# Mutating an antibody Fv against a CdiI immunity protein

The target was a CdiI immunity domain-containing protein from the Vibrio harveyi group. Its site was strongly acidic, spanning helical residues from Glu29 to Gln38 and loops bearing Tyr26, Asp27, Asp93, Trp103 and Asp104.

Target sequence: MTLKHPYSEVDFNVTAAFCLGGFNIYDREESLGEYLDQFDPNDYEQLSILLDERLFESRMKNGYLPEHKKVIMNVLKEALIDEDYDFEAILQDDDDHYFCLPWDWIIENPRGFFEFVYLKMYEKWAELIVADGLTVTKPEEISSIANN

Starting Fv: VH: DVQLQESGPSLVKPSQTLSLTCSVTGDSITSRTWSWIRKFPGNRLEYMGFVKSNSRAIYNPSLKSRISITRDTSKNQYYLDLNSVTTEDTATYYCANLYLSYWGQGTLVTVSA VL: DIVLTQSPATLSVTPGNSVSLSCRASQSGTGKFHWYQQKSHESPRLLIKYISTLASGIPSRFSGSGSGTDFTLSINSVETEDFGMYFCQQKYGGLLTFGGGTKLEIK

Structure prediction before any mutation:
Amino acid sequence: MTLKHPYSEVDFNVTAAFCLGGFNIYDREESLGEYLDQFDPNDYEQLSILLDERLFESRMKNGYLPEHKKVIMNVLKEALIDEDYDFEAILQDDDDHYFCLPWDWIIENPRGFFEFVYLKMYEKWAELIVADGLTVTKPEEISSIANN
Amino acid sequence: DVQLQESGPSLVKPSQTLSLTCSVTGDSITSRTWSWIRKFPGNRLEYMGFVKSNSRAIYNPSLKSRISITRDTSKNQYYLDLNSVTTEDTATYYCANLYLSYWGQGTLVTVSA
Amino acid sequence: DIVLTQSPATLSVTPGNSVSLSCRASQSGTGKFHWYQQKSHESPRLLIKYISTLASGIPSRFSGSGSGTDFTLSINSVETEDFGMYFCQQKYGGLLTFGGGTKLEIK
């Protein structure tokens, strides 16, 4: 049985870049872009506020099951344990997929950015995933996060 | 409607500081990132830099030692100061938002002895 | 140094004909590549964003293409209102860089 996007027949195939969807300002420069430009993604207190708003309380609000959340976390975990994974590449603009981050967002530590995203996902979702009988990897079991 | 209006002197002497004001109406300057652009004789455009809502500014490296972009939220204005001007700084100066979707009308500044 | 080189500097065209304007970057950018139009005594306006996406309100006779360092603005069946200056623009190193411009004028 292939997991589908909520309310869709499309297979739920996601990458480590999933969390960036709420920060995509392509064709929304004057509204979402201007808003997000007021935040510094390198300040993790500010990034936490944005993740709450744009990921946890917006994009993920309707129809996503614990199984979806596990898949999202697992894909990001597998990228984080791969020492050669190029997190800078997934932050780049992608005109073929209509993707662009805010213009003045310069993410100084791409891997650290996604490590923080994983920590926030764990805080928000771990209990829900476990309550559904699924497993989830603790942040301290991911070597790049544990070595910080 | 967001509207931008440049103001300041039209003539500045070499070695002086060029100072311009952008007055913003229709929105708070704290809600956006604001920039300065100039167009030289011969139609070449140069992006000069921007200032964020937290007053952090980023400048074109070619201007870094001479430029300052600041703001005053109580007046809903932001400013350009360009020090030690020469005749090569003669240009039409525009204020605009970061995404260049709102532009002022431009003000010509001539640097001449 | 990042330089955007536009060619030709001037392009003369009879209305109804099609044209292409070229912009070449000295290095590959991040994909934040845009085209602007500036008519006499007006401020620049956005035509094409992100290489190929028409800005709101821009006629479909305008199109953009390109990748890497080579970009093209095409105007299919030029109209008299299209004459003026055209600038390419790219974000590089945290700041925006403009090309030198192409003047589109009536032949």

All structures and binding outcomes were computed, not measured. Numbering runs sequentially along each chain; binder residues are marked VH or VL, and unmarked residues are the target's. Each candidate was made from, and compared with, the best design so far, called the incumbent.

## VH leucine 98 to lysine, VL lysine 32 to arginine, VL lysine 91 to glutamine

VH Leu98 lay against Asp37 and Asp104, VL Lys32 paired with Asp93, and VL Lys91 hydrogen-bonded to the Trp103 backbone. Together, the mutations were predicted to be detrimental to binding. VH Lys98 formed salt bridges with both aspartates and VL Arg32 kept Asp93, but VL Gln91 lost the hydrogen bond. That loss and others at Glu34 may have outweighed the new bridges.

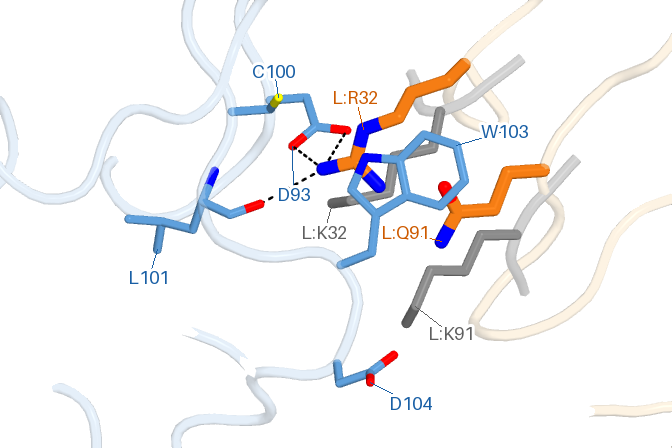
VL lysine 32 to arginine and lysine 91 to glutamine near Asp93 and Trp103, with old side chains gray, new ones orange and the target blue. Dashes in these pictures mark polar contacts in a single prediction; the text counts only contacts that most of the models share.

## VL lysine 32 to arginine, VL serine 52 to lysine

Besides bridging to Asp93, VL Lys32 touched Cys100 and Trp103; VL Ser52 had no stable partner. This candidate plausibly bound as well as the incumbent in the model, and was not adopted. Arginine largely reproduced lysine's role, adding backbone hydrogen bonds, while VL Lys52 only grazed the target.

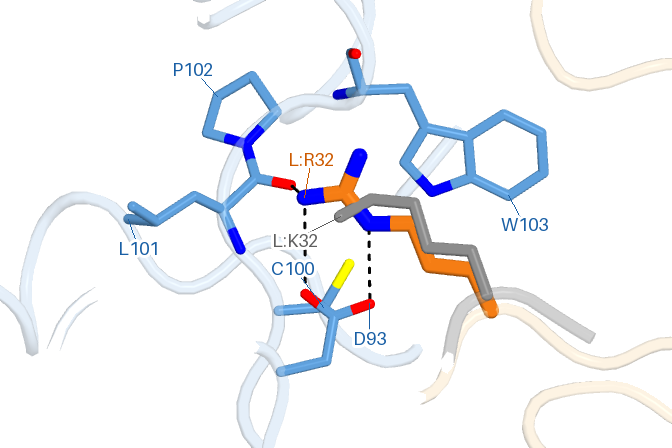
VL lysine 32 to arginine beside Asp93, Leu101 and Trp103.

## VH threonine 33 to serine, VH serine 53 to isoleucine

VH Thr33 skimmed the helix around Asp37, and VH Ser53 hydrogen-bonded to Gln38. Predicted binding fell far short of the incumbent's. The complex could not be modelled reliably, leaving the cause unknown.

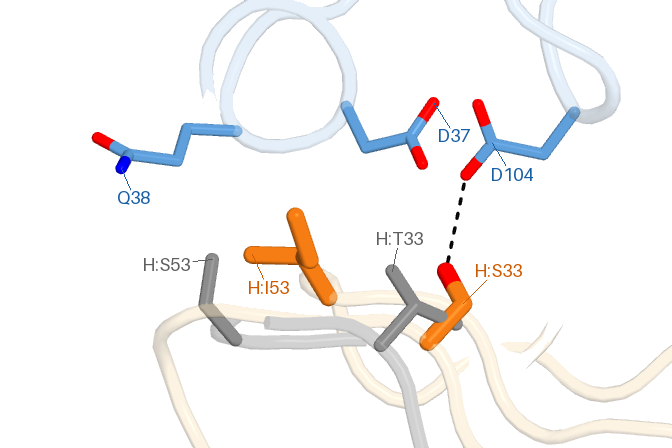
VH threonine 33 to serine and serine 53 to isoleucine near Asp37 and Gln38.

## VH tyrosine 99 to tryptophan, VL lysine 32 to leucine

VH Tyr99 sat among Ile25, Gly33 and Trp103, hydrogen-bonding to Asp37, while VL Lys32 paired with Asp93. The result was a large predicted affinity gain, making this the incumbent. VH Trp99 gave up tyrosine's hydrogen bonds but reached Pro102, and VH Thr33 now bonded to Asp37 and Asp104. VL Leu32 nestled against Tyr26, Asp93, Cys100 and Trp103. Better nonpolar packing probably helped, though neither mutation was tested alone.

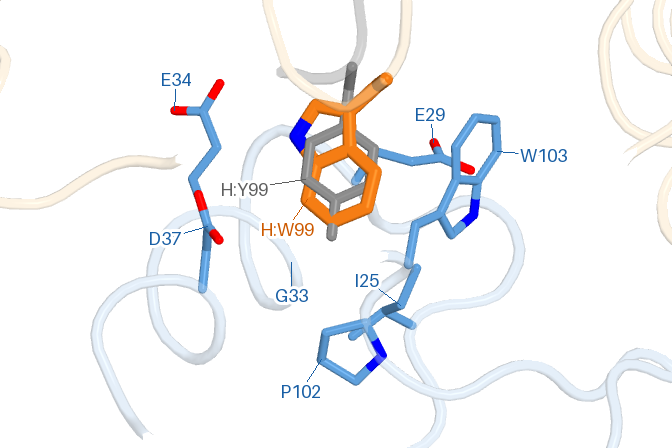
VH tyrosine 99 to tryptophan among Ile25, Asp37, Pro102 and Trp103.

## VH tryptophan 99 to tyrosine, VL glycine 31 to isoleucine, VL leucine 32 to lysine

VH Trp99 and VL Leu32 both touched Trp103, and VL Gly31 shared a backbone hydrogen bond with Asp95. This form performed far worse than the incumbent in the prediction. VH Tyr99 regained its bond to Asp37; VL Lys32 regained its salt bridge but left Tyr26, which VL Ile31 now touched. Undoing the preceding gain could explain much of the drop.

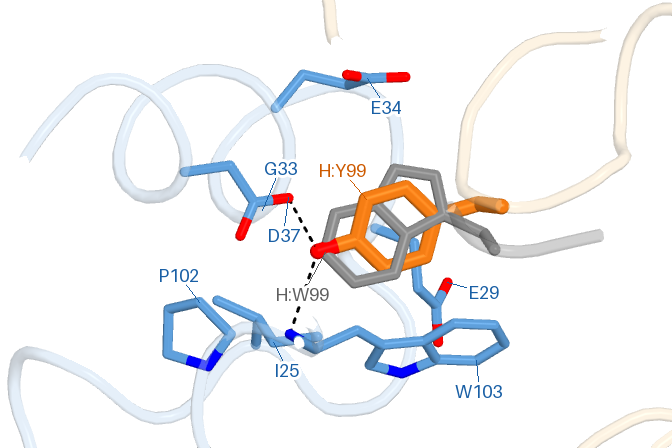
VH tryptophan 99 to tyrosine near Asp37 and Trp103.

## VL lysine 91 to glutamine, VL glycine 93 to arginine

VL Lys91 now bridged to Asp93 while resting on Trp103, and VL Gly93 brushed Gln92. The mutations rendered the modelled binder much less sticky. VL Arg93 reached Glu88, but this apparently could not compensate for the salt bridge that neutral VL Gln91 surrendered.

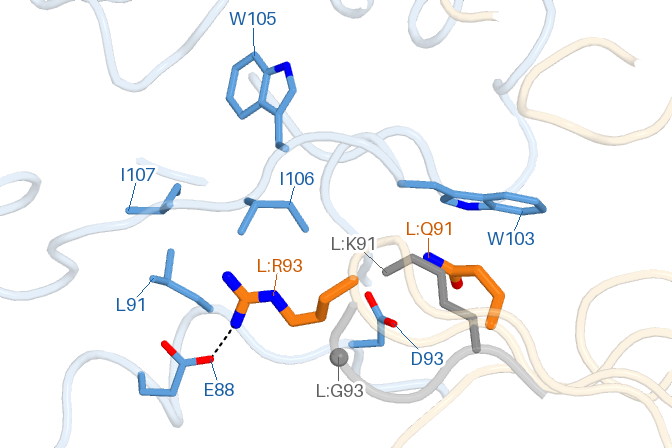
VL lysine 91 to glutamine and glycine 93 to arginine near Glu88, Asp93 and Trp103, with the old binder overlaid on the new pose.

## VH tryptophan 99 to tyrosine, VL threonine 53 to lysine, VL glycine 93 to arginine

VH Trp99 lay against Ile25 and Trp103, whereas VL Thr53 only grazed Asp27 and VL Gly93 hardly engaged the target. These mutations were predicted to be beneficial, and all three passed into the new incumbent. VL Lys53 formed a salt bridge with Asp27, VH Tyr99 bonded to Asp37, and VL Arg93 remained peripheral. Charge complementarity plausibly contributed, and tryptophan was evidently not essential.

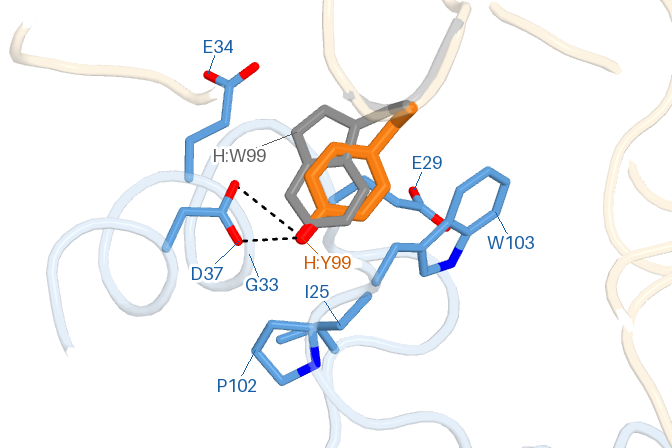
VH tryptophan 99 to tyrosine among Ile25, Gly33 and Asp37.

## VL threonine 30 to glycine, VL glycine 31 to isoleucine

VL Thr30 bonded to the Asp93 backbone and touched Asp94; VL Gly31 made only glancing contact. With both replaced, the modelled binder plausibly bound far worse. VL Ile31 reached Tyr26, Asp95 and Tyr98, but threonine's contacts vanished and VL Leu32 left Trp103, suggesting a disturbed loop.

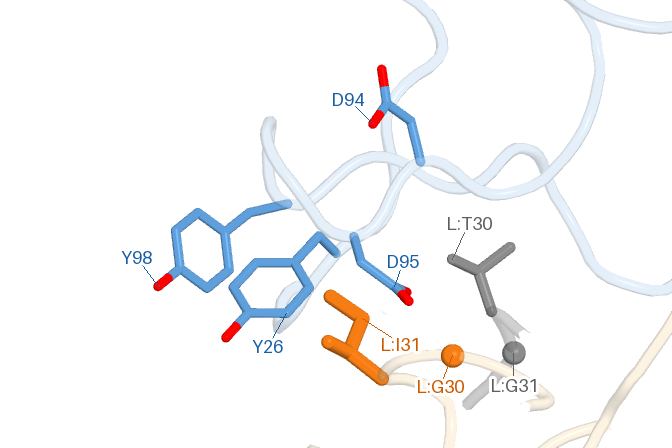
VL threonine 30 to glycine and glycine 31 to isoleucine near Tyr26 and Asp95, with the old binder overlaid on the new pose.

## VL glycine 31 to isoleucine, VL leucine 32 to arginine, VL lysine 91 to glutamine

VL Gly31 skirted Asp95, VL Leu32 touched Tyr26 and Cys100, and VL Lys91 paired with Asp93. The candidate greatly underperformed the incumbent in predicted binding. VL Ile31 reached Tyr26, and VL Arg32 took over the Asp93 bridge but abandoned Tyr26 and Cys100. Relocating the charge seemingly came at the expense of leucine's fit.

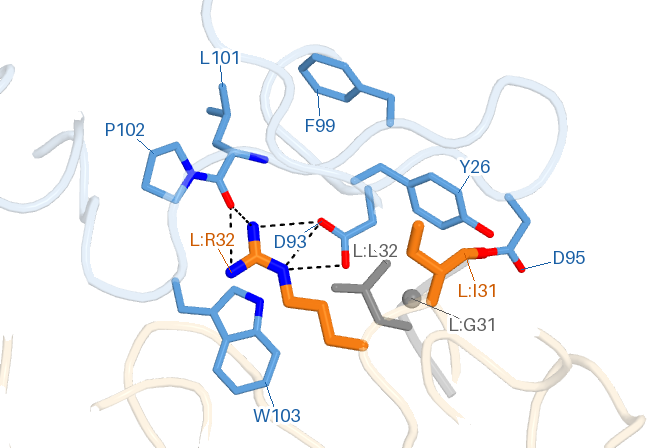
VL glycine 31 to isoleucine and leucine 32 to arginine near Tyr26, Asp93 and Trp103.

## VL glycine 31 to isoleucine, VL serine 52 to lysine

VL Gly31 lay loosely by Asp93 and Asp95, and VL Ser52 had no steady partner. Predicted affinity fell. Neither new side chain did more than brush the target, and VL Thr30 lost Asp94. Since VL Lys52 had appeared in a neutral candidate, isoleucine was the likelier cause, perhaps by restricting the loop's backbone.

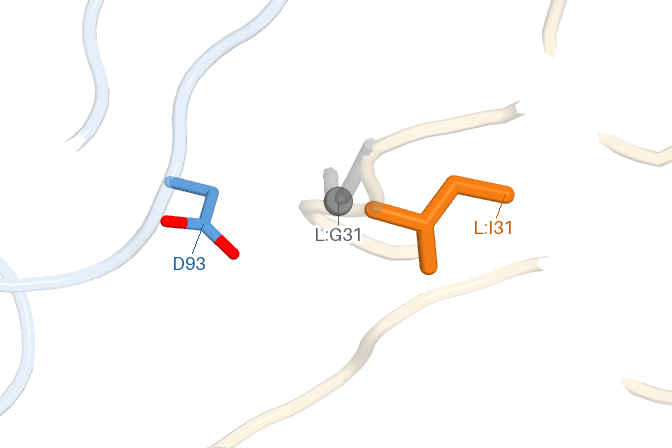
VL glycine 31 to isoleucine beside Asp93.

## VH serine 101 to threonine, VL leucine 32 to arginine

VH Ser101 hydrogen-bonded to Glu30, and VL Leu32 lay between Tyr26 and Trp103. This form was computed to perform far worse. VH Thr101 preserved the bond, whereas VL Arg32 traded both aromatic contacts for a bridge to Asp93, probably a poor exchange.

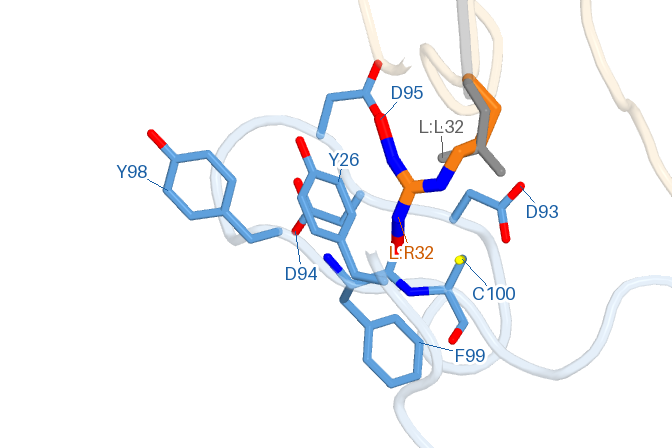
VL leucine 32 to arginine near Tyr26, Asp93 and Cys100.

## VL glycine 31 to isoleucine, VL lysine 91 to glutamine

VL Gly31 made little contact, while VL Lys91 engaged Asp93 and Trp103. The pair left the binder much less sticky in the model. VL Ile31 made extensive contacts, but VL Gln91 kept only Trp103. The drop exceeded that of isoleucine paired with VL Lys52, suggesting that the lost salt bridge mattered.

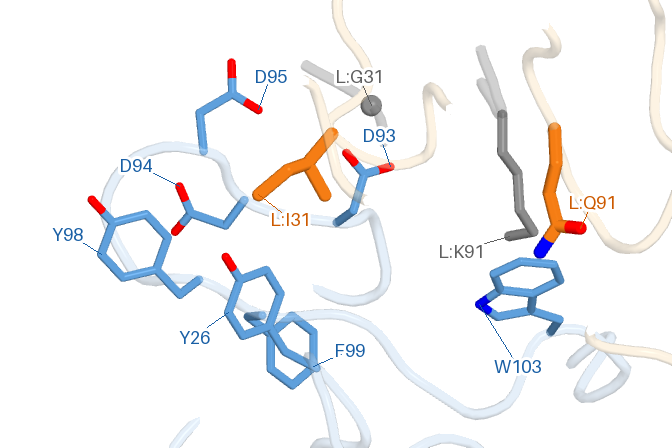
VL glycine 31 to isoleucine and lysine 91 to glutamine near Asp93, Asp95 and Trp103.

## VL glycine 31 to isoleucine, VL lysine 91 to tyrosine

VL Gly31 bordered Asp93, the salt-bridge partner of VL Lys91. These mutations were predicted to be strongly detrimental. VL Ile31 lay along the acidic loop, and VL Tyr91 rested on Trp103 and bonded to its backbone. An aromatic ring apparently could not replace the charge in this setting.

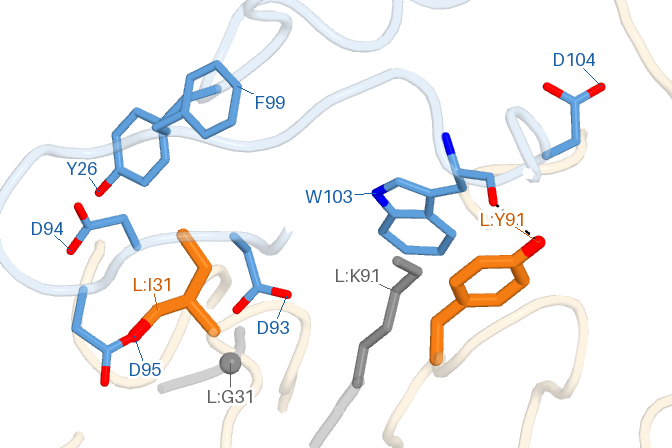
VL glycine 31 to isoleucine and lysine 91 to tyrosine near Asp93 and Trp103.

## VH asparagine 54 to histidine, VL leucine 32 to tyrosine

VH Asn54 grazed Asp40, and VL Leu32 touched Tyr26, Cys100 and Trp103. The candidate plausibly bound far worse, according to the model. VH His54 found no partner. VL Tyr32 bonded to the Leu101 backbone but lost Tyr26, and neighbouring VL Thr30 lost its hold, so the ring may have been too bulky.

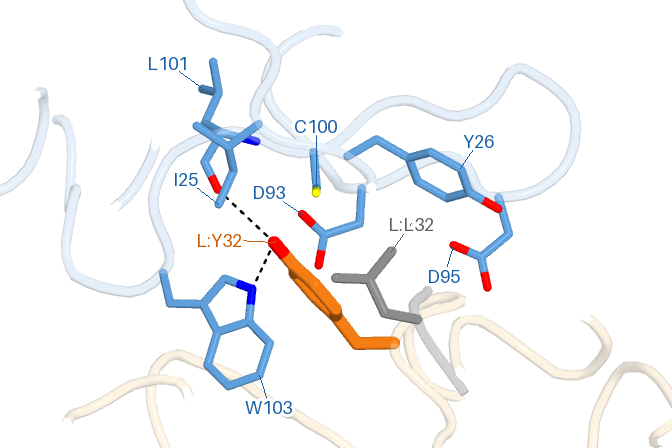
VL leucine 32 to tyrosine near Tyr26, Leu101 and Trp103.

## VH phenylalanine 50 to lysine, VL tyrosine 50 to arginine, VL lysine 53 to histidine

VH Phe50 rested on Asp104, VL Tyr50 spanned Tyr26, Asp27 and Glu29, and VL Lys53 paired with Asp27. Predicted binding lagged far behind the incumbent's. No trustworthy pose emerged, so blaming the loss of two aromatic rings and a lysine remained conjecture.

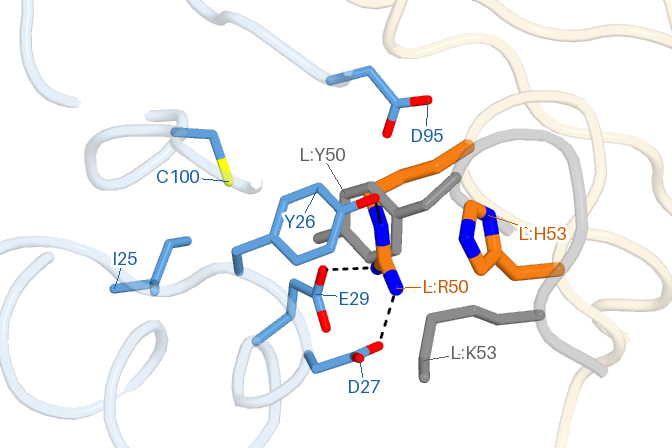
VL tyrosine 50 to arginine and lysine 53 to histidine near Tyr26, Asp27 and Glu29.

## VH serine 53 to isoleucine, VL leucine 32 to arginine, VL lysine 91 to glutamine

VH Ser53 brushed Gln38, while VL Leu32 and VL Lys91 both touched Asp93 and Trp103. A large affinity loss was predicted. VH Ile53 settled against Gln38, and VL Arg32 bridged to Asp93 in place of VL Lys91. Again Tyr26 was released, consistent with leucine fitting better.

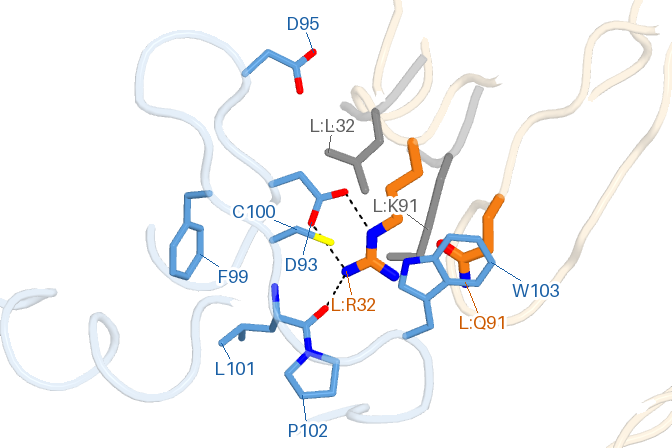
VL leucine 32 to arginine and lysine 91 to glutamine near Asp93, Leu101 and Trp103.

## VL phenylalanine 33 to histidine, VL tyrosine 50 to phenylalanine

VL Phe33 had no stable contact, and VL Tyr50 hydrogen-bonded to Asp27 and Glu29. This form was predicted to perform on a par with the incumbent, which was retained. VL Phe50 lost those bonds but kept the packing, while VL His33 bonded to Asp95. Either the hydroxyl was dispensable or the changes offset each other.

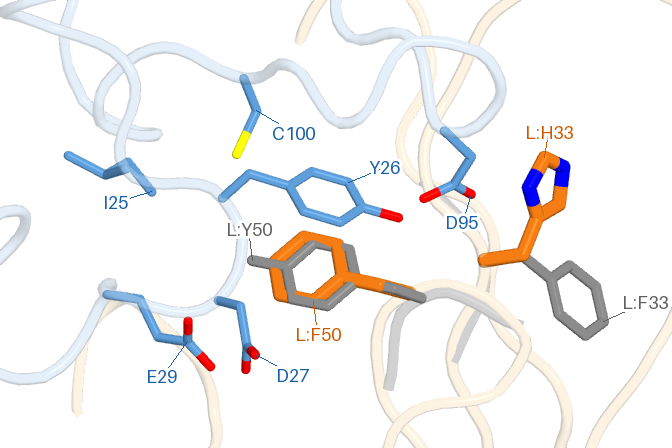
VL phenylalanine 33 to histidine and tyrosine 50 to phenylalanine near Tyr26, Glu29 and Asp95.

## What the predictions favored

The best design carried VL lysine 32 to leucine, VL threonine 53 to lysine and VL glycine 93 to arginine, with VH back at its starting sequence. It was predicted to bind far better than the start, through a confidently modelled interface.

Final Fv: VH: DVQLQESGPSLVKPSQTLSLTCSVTGDSITSRTWSWIRKFPGNRLEYMGFVKSNSRAIYNPSLKSRISITRDTSKNQYYLDLNSVTTEDTATYYCANLYLSYWGQGTLVTVSA VL: DIVLTQSPATLSVTPGNSVSLSCRASQSGTGLFHWYQQKSHESPRLLIKYISKLASGIPSRFSGSGSGTDFTLSINSVETEDFGMYFCQQKYRGLLTFGGGTKLEIK

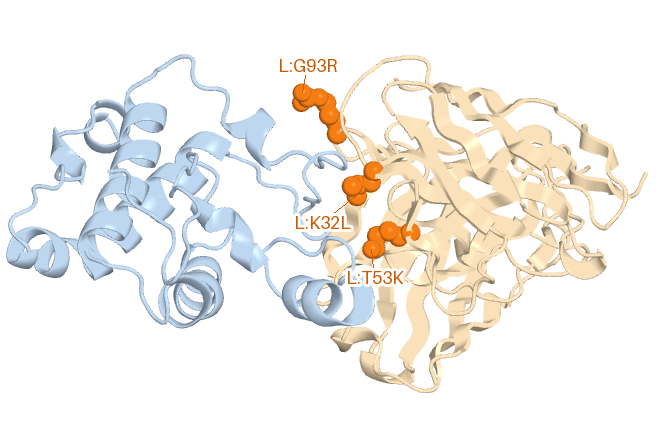
The final complex, with the target pale blue, the binder pale orange and side chains differing from the start as orange spheres.

The predictions favored nonpolar packing around Tyr26 and Trp103, ringed by well-placed positive charges. The packing came from leucine at VL 32, tyrosine or tryptophan at VH 99, and an aromatic ring at VL 50. VL Lys91 paired with Asp93, VL Lys53 and VL Lys49 with Asp27, VH Arg32 with Glu34, VH Lys52 with Asp104, and VH Arg56 with Asp40 and Glu108.

They disfavored replacing VL Leu32 with lysine, arginine or tyrosine, removing the charge at VL 91, and putting isoleucine in place of VL Gly31, although each was tested only alongside other mutations. Even on this acidic surface, a new salt bridge was no guarantee of better predicted binding when it displaced existing contacts.